# Side-chain preferences of a minibinder against bleomycin resistance protein

The surface covered on the target, bacterial bleomycin resistance protein, comprised an exposed strand edge, a neighbouring hydrophobic patch and loops bearing acidic side chains. A 92-residue minibinder lay across it. All structures and outcomes were computational, coming from prediction rather than from any assay.

Target sequence: MQFNPLLPELYVTDFKKSLHFYTKIIGFKLEYSRENPLFAFLSFERAQIMIQELDPNEDHEYITGKFAYPFGRGINFQIDTKDVERISDSLKKNNCPLRRELEDSWYKVKNLLQGCRQILVQDPDGYLLRFSQDIGKKTVK

Starting binder sequence: GLSPEQARAVSDAAAFEHRYARQSGKFPGLRMATALFRVTGDAITMVGVEFAPADPDDDDSIIYVPRLTVVRTSPDGRTQLVFVRFVRRRRQ

Computed backbone of the complex, before any changes:
């Protein structure tokens, strides 16, 4: 596996809950894990993220302030997928509320409309995920 | 033994962990000398690490390459402990 040049590392408050959310509900692959602290390296198609259990007593240079829900304020992670409906269906089956329901949007690119199918969902700590599927182009009418 | 896919996965994770530890600032003057991985099928977990003094002559021309040895296989054959030694090499 090749590691992407950008690798978000998310601190999480309940590692087991977050690992379940990303792997079993969303469908990320667990590439490897680490014990003490609990850590997982996750991939989804070509997307890669890391999650690490937050130690409330830890004070090191990667922790730039106190954490409060929702985590990751001012950030969203766009994650391209070939099948956003599958993810939406799984989230619904697992009682994970969507921040924005499945929606198709079309925007003009030259003489064509480019389509994008998306959902918004927060993970257990509030990190905002935007799953995005390219649904092709159509002619402007 | 490890399948080719398992060996590559452990090597990749080990190399990333070595680089991560070197860059973190949490282990000043140290380098990751060895690591221990537990491997069951596709499940790969780093379960141990050993640090040694960093070589004061290391610069950007030096890399560390993981060398893998299976040191234990469980009685049912499903789980292997993989010892990783990081070997110093000069980058061309």

In the starting model, the binder's second strand paired with the target backbone at S33 and E35. Its first helix crossed target F3, L7, Y32, R34 and F41, and its second helix approached the target loop containing E58, H60 and E61. Each candidate was made by mutating the incumbent, the best binder up to that point, and was compared with it. Residues below belong to the binder unless assigned to the target.

## The strand pairing and the flanking helices

The first candidate carried M46->E in the second strand, where methionine rested against target R34 and made backbone hydrogen bonds with target S33 and E35. The mutation was evaluated for its effect on binding, and the prediction was neutral, leaving the starting design as incumbent. Glutamate kept these contacts and added a salt bridge to target R34. The cost of desolvating the charges may have offset their attraction.

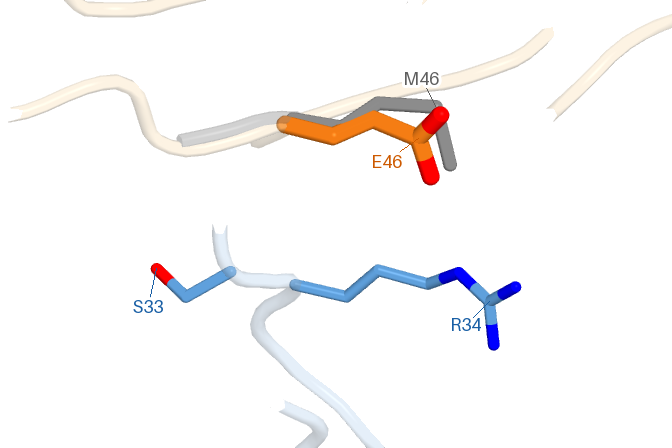
M46->E beside target S33 and R34, with the old side chain in gray, the new one in orange and target residues in blue. Dashes in these pictures mark polar contacts in a single prediction; a bond that most other predictions lack is treated as absent in the text.

The next candidate combined A9->R in the first helix with G25->R in the second. A9 had no persistent partner, and G25 only grazed target E61. With both mutations, the binder was predicted to bind more tightly, and it became the incumbent. R9 hydrogen-bonded to the backbone of target L30 and E31, despite the nearby positive charge of target K29, while R25 formed a salt bridge with target E61. The long side chains plausibly reached partners that alanine and glycine could not, although this comparison did not separate their contributions.

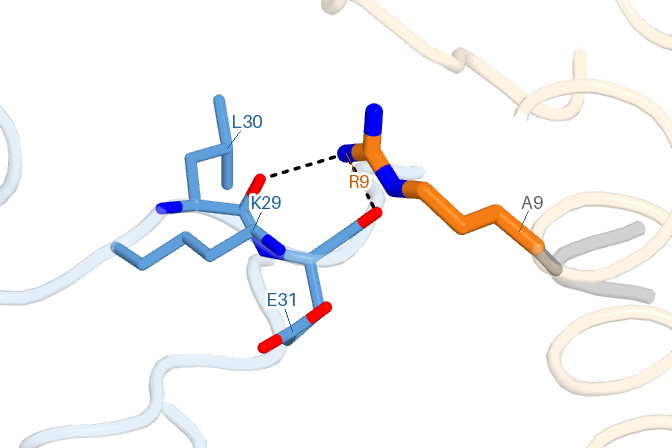
A9->R with target K29, L30 and E31.

## The hydrophobic patch and its surroundings

F16->V was paired with M46->E. In the first helix, F16 nestled among target F3, L7, Y32, F41 and M50, while M46 lay along target S33, R34 and E35. Once both were introduced, the modelled interaction weakened greatly, and the pair was dropped. Valine lost target L7 and M50, E46 lacked the backbone bond to target E35, and D12 parted from target F3. Since M46->E had been neutral in the starting design, removal of the aromatic ring was the likelier cause.

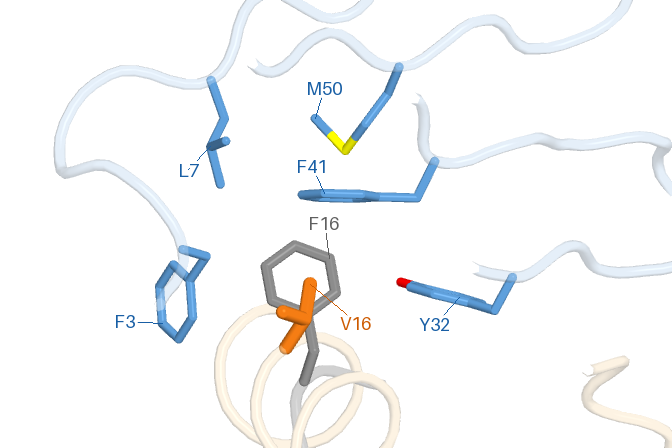
F16->V with target F3, L7, Y32, F41 and M50.

A13->I enlarged a first-helix side chain that sat against target Y32. For the complex, this variant was computed to be affinity-enhancing, and it became the incumbent. Isoleucine kept the same partner and probably covered more of its ring. Nearby, R9 gained a salt bridge with target E31 and lost its bond to the backbone of target L30, and D12 lost contact with target F3.

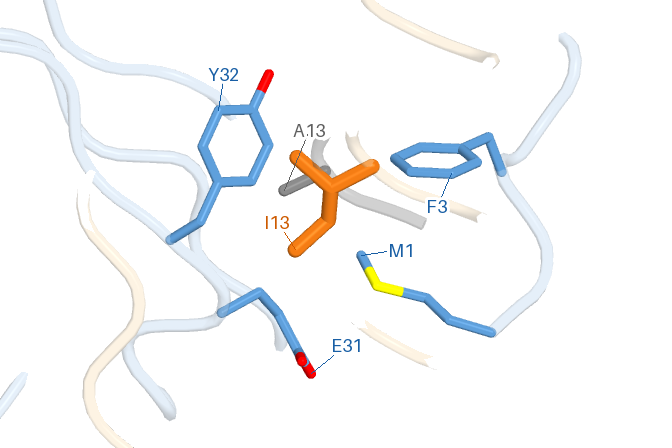
A13->I with target M1, F3, E31 and Y32.

I13->W came together with R22->Q. I13 touched target Y32, while R22, in the second helix, hydrogen-bonded to target H60 and leaned on target H60 and Y62. The pair appeared to hurt predicted binding severely and was not kept. Tryptophan spread over target M1, F3, E31, Y32 and F41, and glutamine held no lasting contact. Neighbours also shifted: F16 exchanged target L7 for target F39, and E17 no longer lay against target R34. The bulky indole may have displaced the helix, though its effect was not isolated.

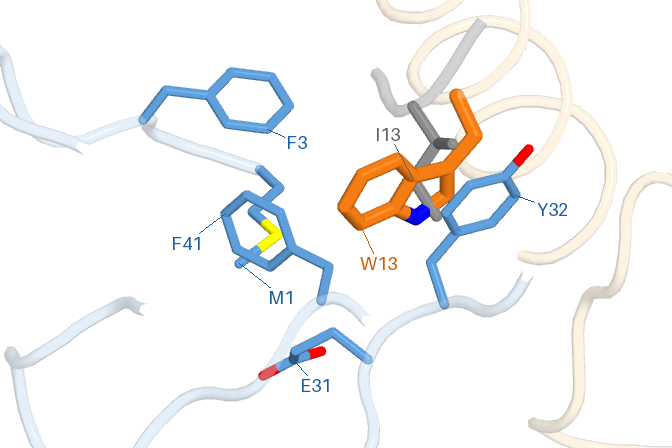
I13->W with target M1, F3, E31, Y32 and F41.

F16->N put a small amide in place of the ring that met target F3, L7 and F41. Evaluated for its effect on binding, it drew an unfavorable prediction, and F16 stayed. Asparagine reached only target F3, while K26 gained contact with target H60. A short polar group presumably left the hydrophobic patch poorly covered.

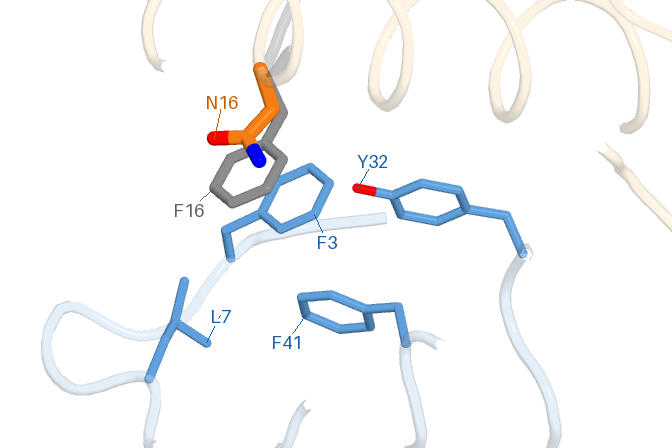
F16->N with target F3, L7, Y32 and F41.

## The acidic loop and the polar contacts of the first helix

K26->Q removed a second-helix charge that only brushed target E58. This candidate was expected to bind much like the incumbent, which remained. Glutamine found no regular partner, suggesting that the lysine's marginal contact had contributed little.

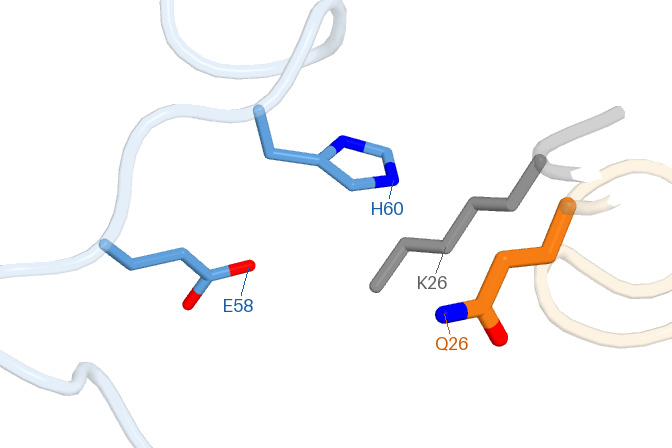
K26->Q with target E58 and H60.

E17->F replaced a first-helix glutamate that lay against target Y32 and R34, hydrogen-bonding to the tyrosine and forming a salt bridge with the arginine. With phenylalanine introduced, the predicted interaction weakened sharply, and the candidate was discarded. The binder could not be placed reliably, so no new contacts could be read. A plausible explanation was that the bulky nonpolar ring could reproduce neither polar interaction.

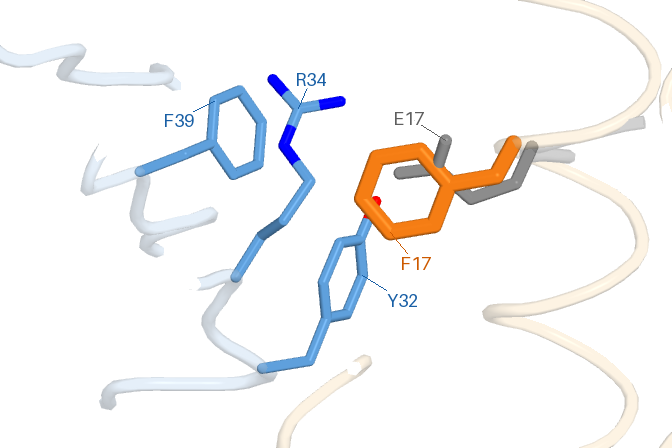
E17->F with target Y32, R34 and F39.

R22->K kept the positive charge of the arginine that contacted target H60 and Y62. In the modelled complex, the variant was affinity-neutral, and it was not adopted. Lysine made no sustained contact, which implied that the arginine's hold on this loop was dispensable.

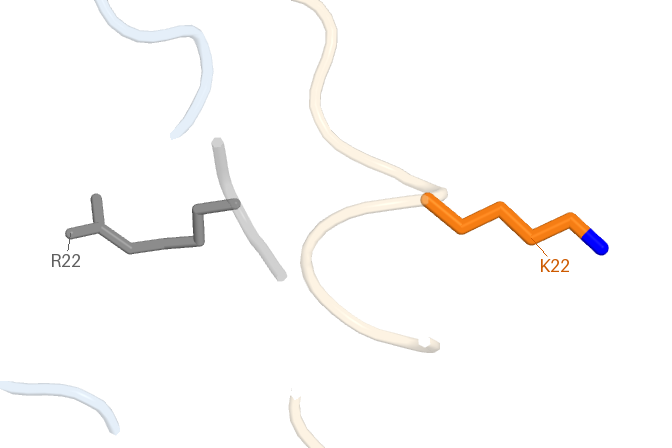
R22->K, with the old binder laid onto the new pose and no target residue close enough to draw.

R25->M exchanged the arginine paired with target E61 for an uncharged chain. It seemed binding-neutral in the prediction, and R25 was retained. Methionine only skimmed target E61. The lost salt bridge was apparently worth little, as is common for charge pairs exposed to water.

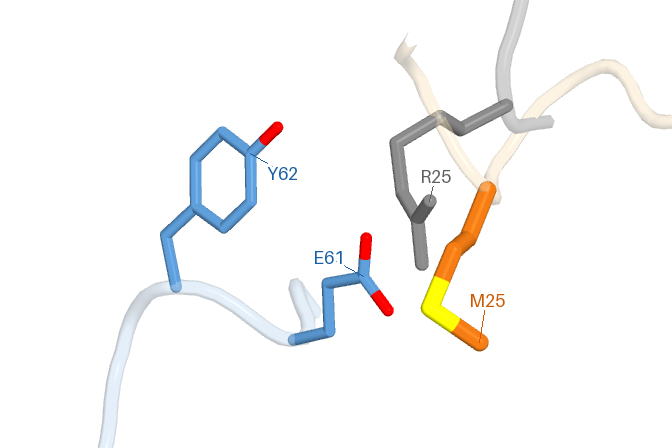
R25->M with target E61 and Y62.

D12->L and E17->Q together removed two acids from the first helix. D12 touched target M1 and hydrogen-bonded to its backbone, while E17 engaged target Y32 and R34. The computed verdict on binding was unfavorable, and neither mutation was kept. Leucine still touched target M1, without the hydrogen bond. Glutamine hydrogen-bonded to target Y32 and R34 but could not form the salt bridge. The missing charge at position 17 may have mattered, although leucine could have shared responsibility.

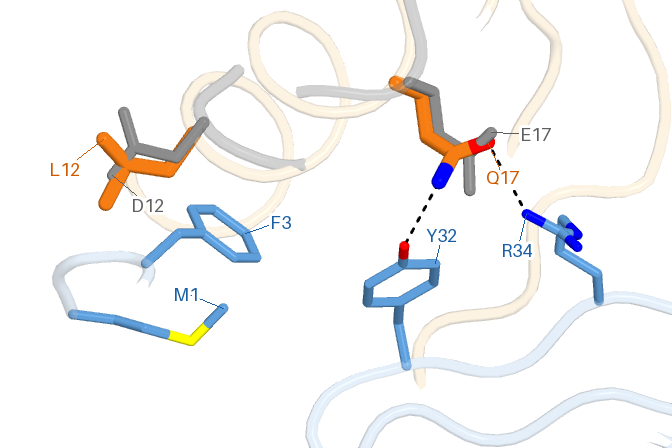
E17->Q and D12->L with target M1, F3, Y32 and R34.

E17->P and R22->K altered the glutamate bound to target Y32 and R34 and the arginine lying against target H60 and Y62. This binder was predicted to hold the target far more loosely and was set aside. Proline made no durable contact, while lysine touched target H60 and formed a salt bridge with target E58. Because R22->K alone had been neutral, proline was the probable cause: it removed the carboxylate and, lacking a backbone amide hydrogen, may also have distorted the helix.

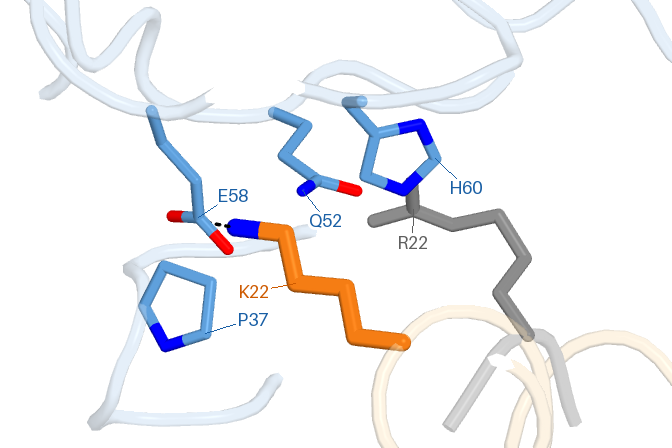
R22->K, with the old binder laid onto the new pose, beside target P37, Q52, E58 and H60.

R25->F placed an aromatic ring where arginine had formed a salt bridge with target E61. After this mutation, the predicted strength of the interaction persisted essentially unaltered, and the incumbent stood. Phenylalanine rested against target E61, and F16 gained contact with target Y32. As with methionine, the result suggested that position 25 did not require a charge.

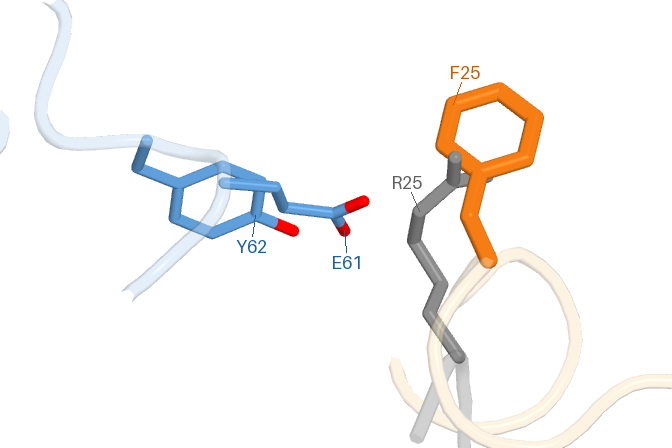
R25->F with target E61 and Y62.

R22->S greatly shortened the side chain that reached target H60 and Y62. For the binder in complex, this was computed to be an affinity-neutral change, and it was not carried forward. Serine did not engage the target consistently, further evidence that the contacts at position 22 added little.

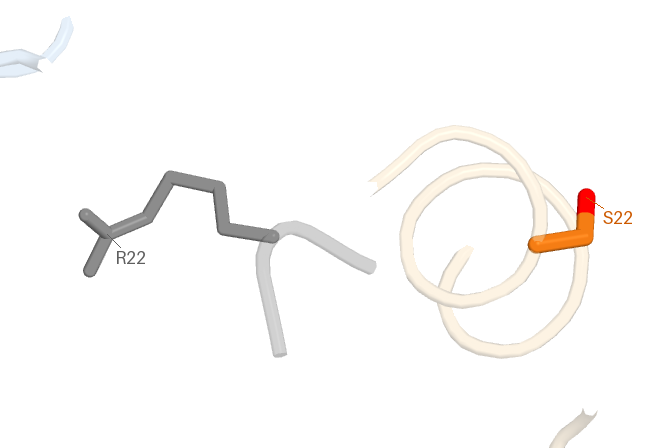
R22->S, with the old binder laid onto the new pose and no target residue within drawing range.

## The binder's sheet and the interface rim

A33->E and F83->R put charges into the first and fourth strands, at positions with no regular target contact. The pair looked neutral for predicted binding, and the incumbent was unchanged. Neither new side chain engaged the target, probably because both lay outside the contact surface.

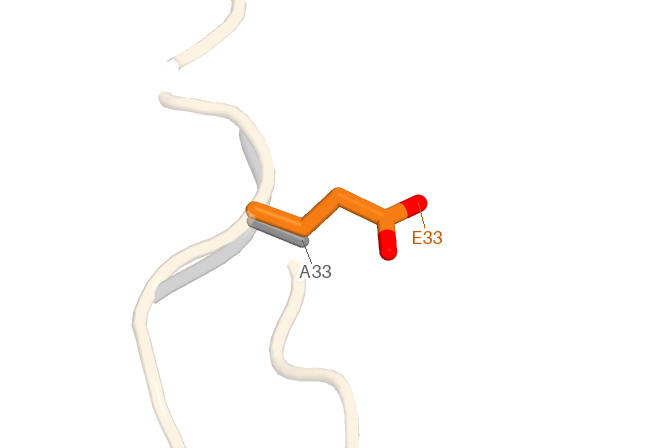
A33->E, with no target residue near enough to draw.

K26->N shortened and neutralized the lysine that lightly touched target E58. Its effect on binding was assessed, and the computed call was neutral, so K26 stayed. Asparagine settled against target H60 and hydrogen-bonded to it. That this new bond brought no evident benefit suggested that the position was peripheral.

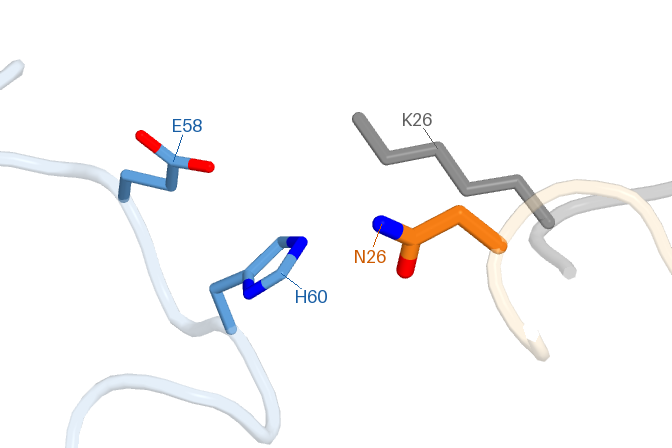
K26->N with target E58 and H60.

## The target-facing side of the first helix

D12->A trimmed the aspartate that touched target M1 and hydrogen-bonded to its backbone. The resulting binder was predicted to bind about as tightly as the incumbent and did not replace it. Alanine made only glancing contact with target M1 and F3. The hydrogen bond thus appeared expendable, pointing toward E17->Q in the earlier pairing with D12->L, without excluding a penalty specific to leucine.

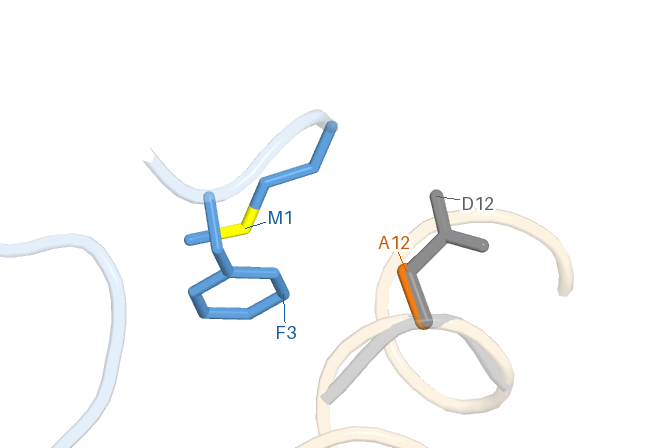
D12->A with target M1 and F3.

I13->N was combined with R22->K, changing the isoleucine against target Y32 and the arginine against target H60 and Y62. Once these were introduced, the computed interaction weakened drastically, and the candidate was rejected. No trustworthy binding arrangement emerged. Given the neutrality of R22->K alone, asparagine was the likely cause, perhaps because a polar amide suited the tyrosine ring poorly and supported the helix less well.

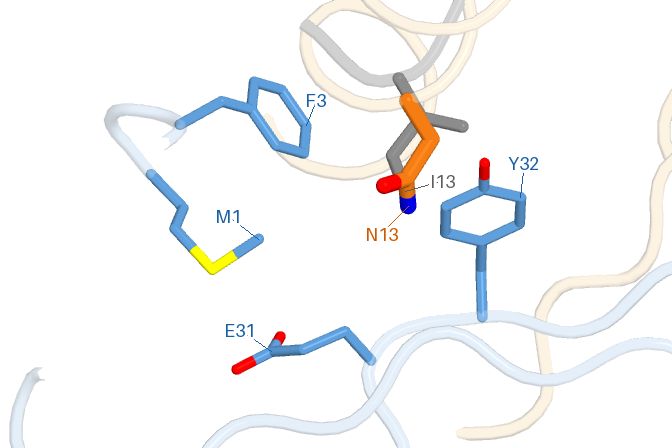
I13->N with target M1, F3, E31 and Y32.

F16->L and R25->M replaced the ring contacting target F3, L7 and F41 and the arginine paired with target E61. In the modelled complex, the variant was strongly affinity-reducing, and the incumbent remained. Leucine retained target F3 and F41 but lost target L7, and methionine scarcely reached target E61. R25->M alone had been neutral, so hydrophobicity at position 16 seemed insufficient without phenylalanine's reach or flat shape. The contacts did not explain why the leucine and valine candidates suffered more than the one with asparagine.

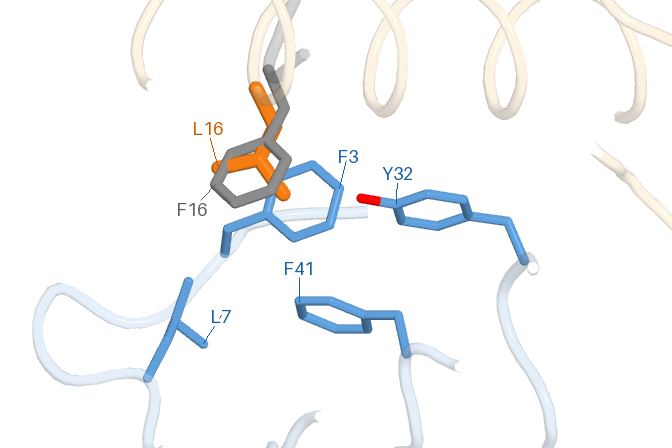
F16->L with target F3, L7, Y32 and F41.

## The interface as a whole

The best design carried A9->R, A13->I and G25->R. It was predicted to bind far better than the starting design, and its interface was modelled with confidence.

Final binder sequence: GLSPEQARRVSDIAAFEHRYARQSRKFPGLRMATALFRVTGDAITMVGVEFAPADPDDDDSIIYVPRLTVVRTSPDGRTQLVFVRFVRRRRQ

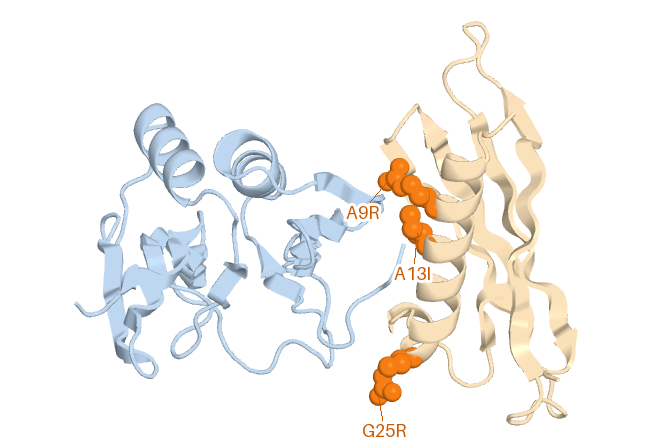
The final complex, with the target in pale blue, the binder in pale orange and side chains that differ from the start as orange spheres.

The predictions favored an interface carried by positions 13, 16 and 17 of the first helix. They preferred a medium-sized hydrophobic side chain, isoleucine, at 13 against target Y32; phenylalanine at 16 among target F3, L7 and F41; and glutamate at 17 to engage target Y32 and R34. Arginines at 9 and 25 helped as a pair, and the tolerance of position 25 hinted that R9, beside target E31, mattered more. Strand residues 44 to 46 stayed alongside target Y32 to E35, but only position 46 was varied.

Positions 22, 25 and 26, facing the target's acidic loop, tolerated every single mutation tried in place of their basic side chains, and position 12 accepted alanine. The predictions disfavored candidates with a smaller, nonaromatic residue at 16, without the carboxylate at 17, or with a very bulky or polar residue at 13, although several of these mutations were seen only in pairs.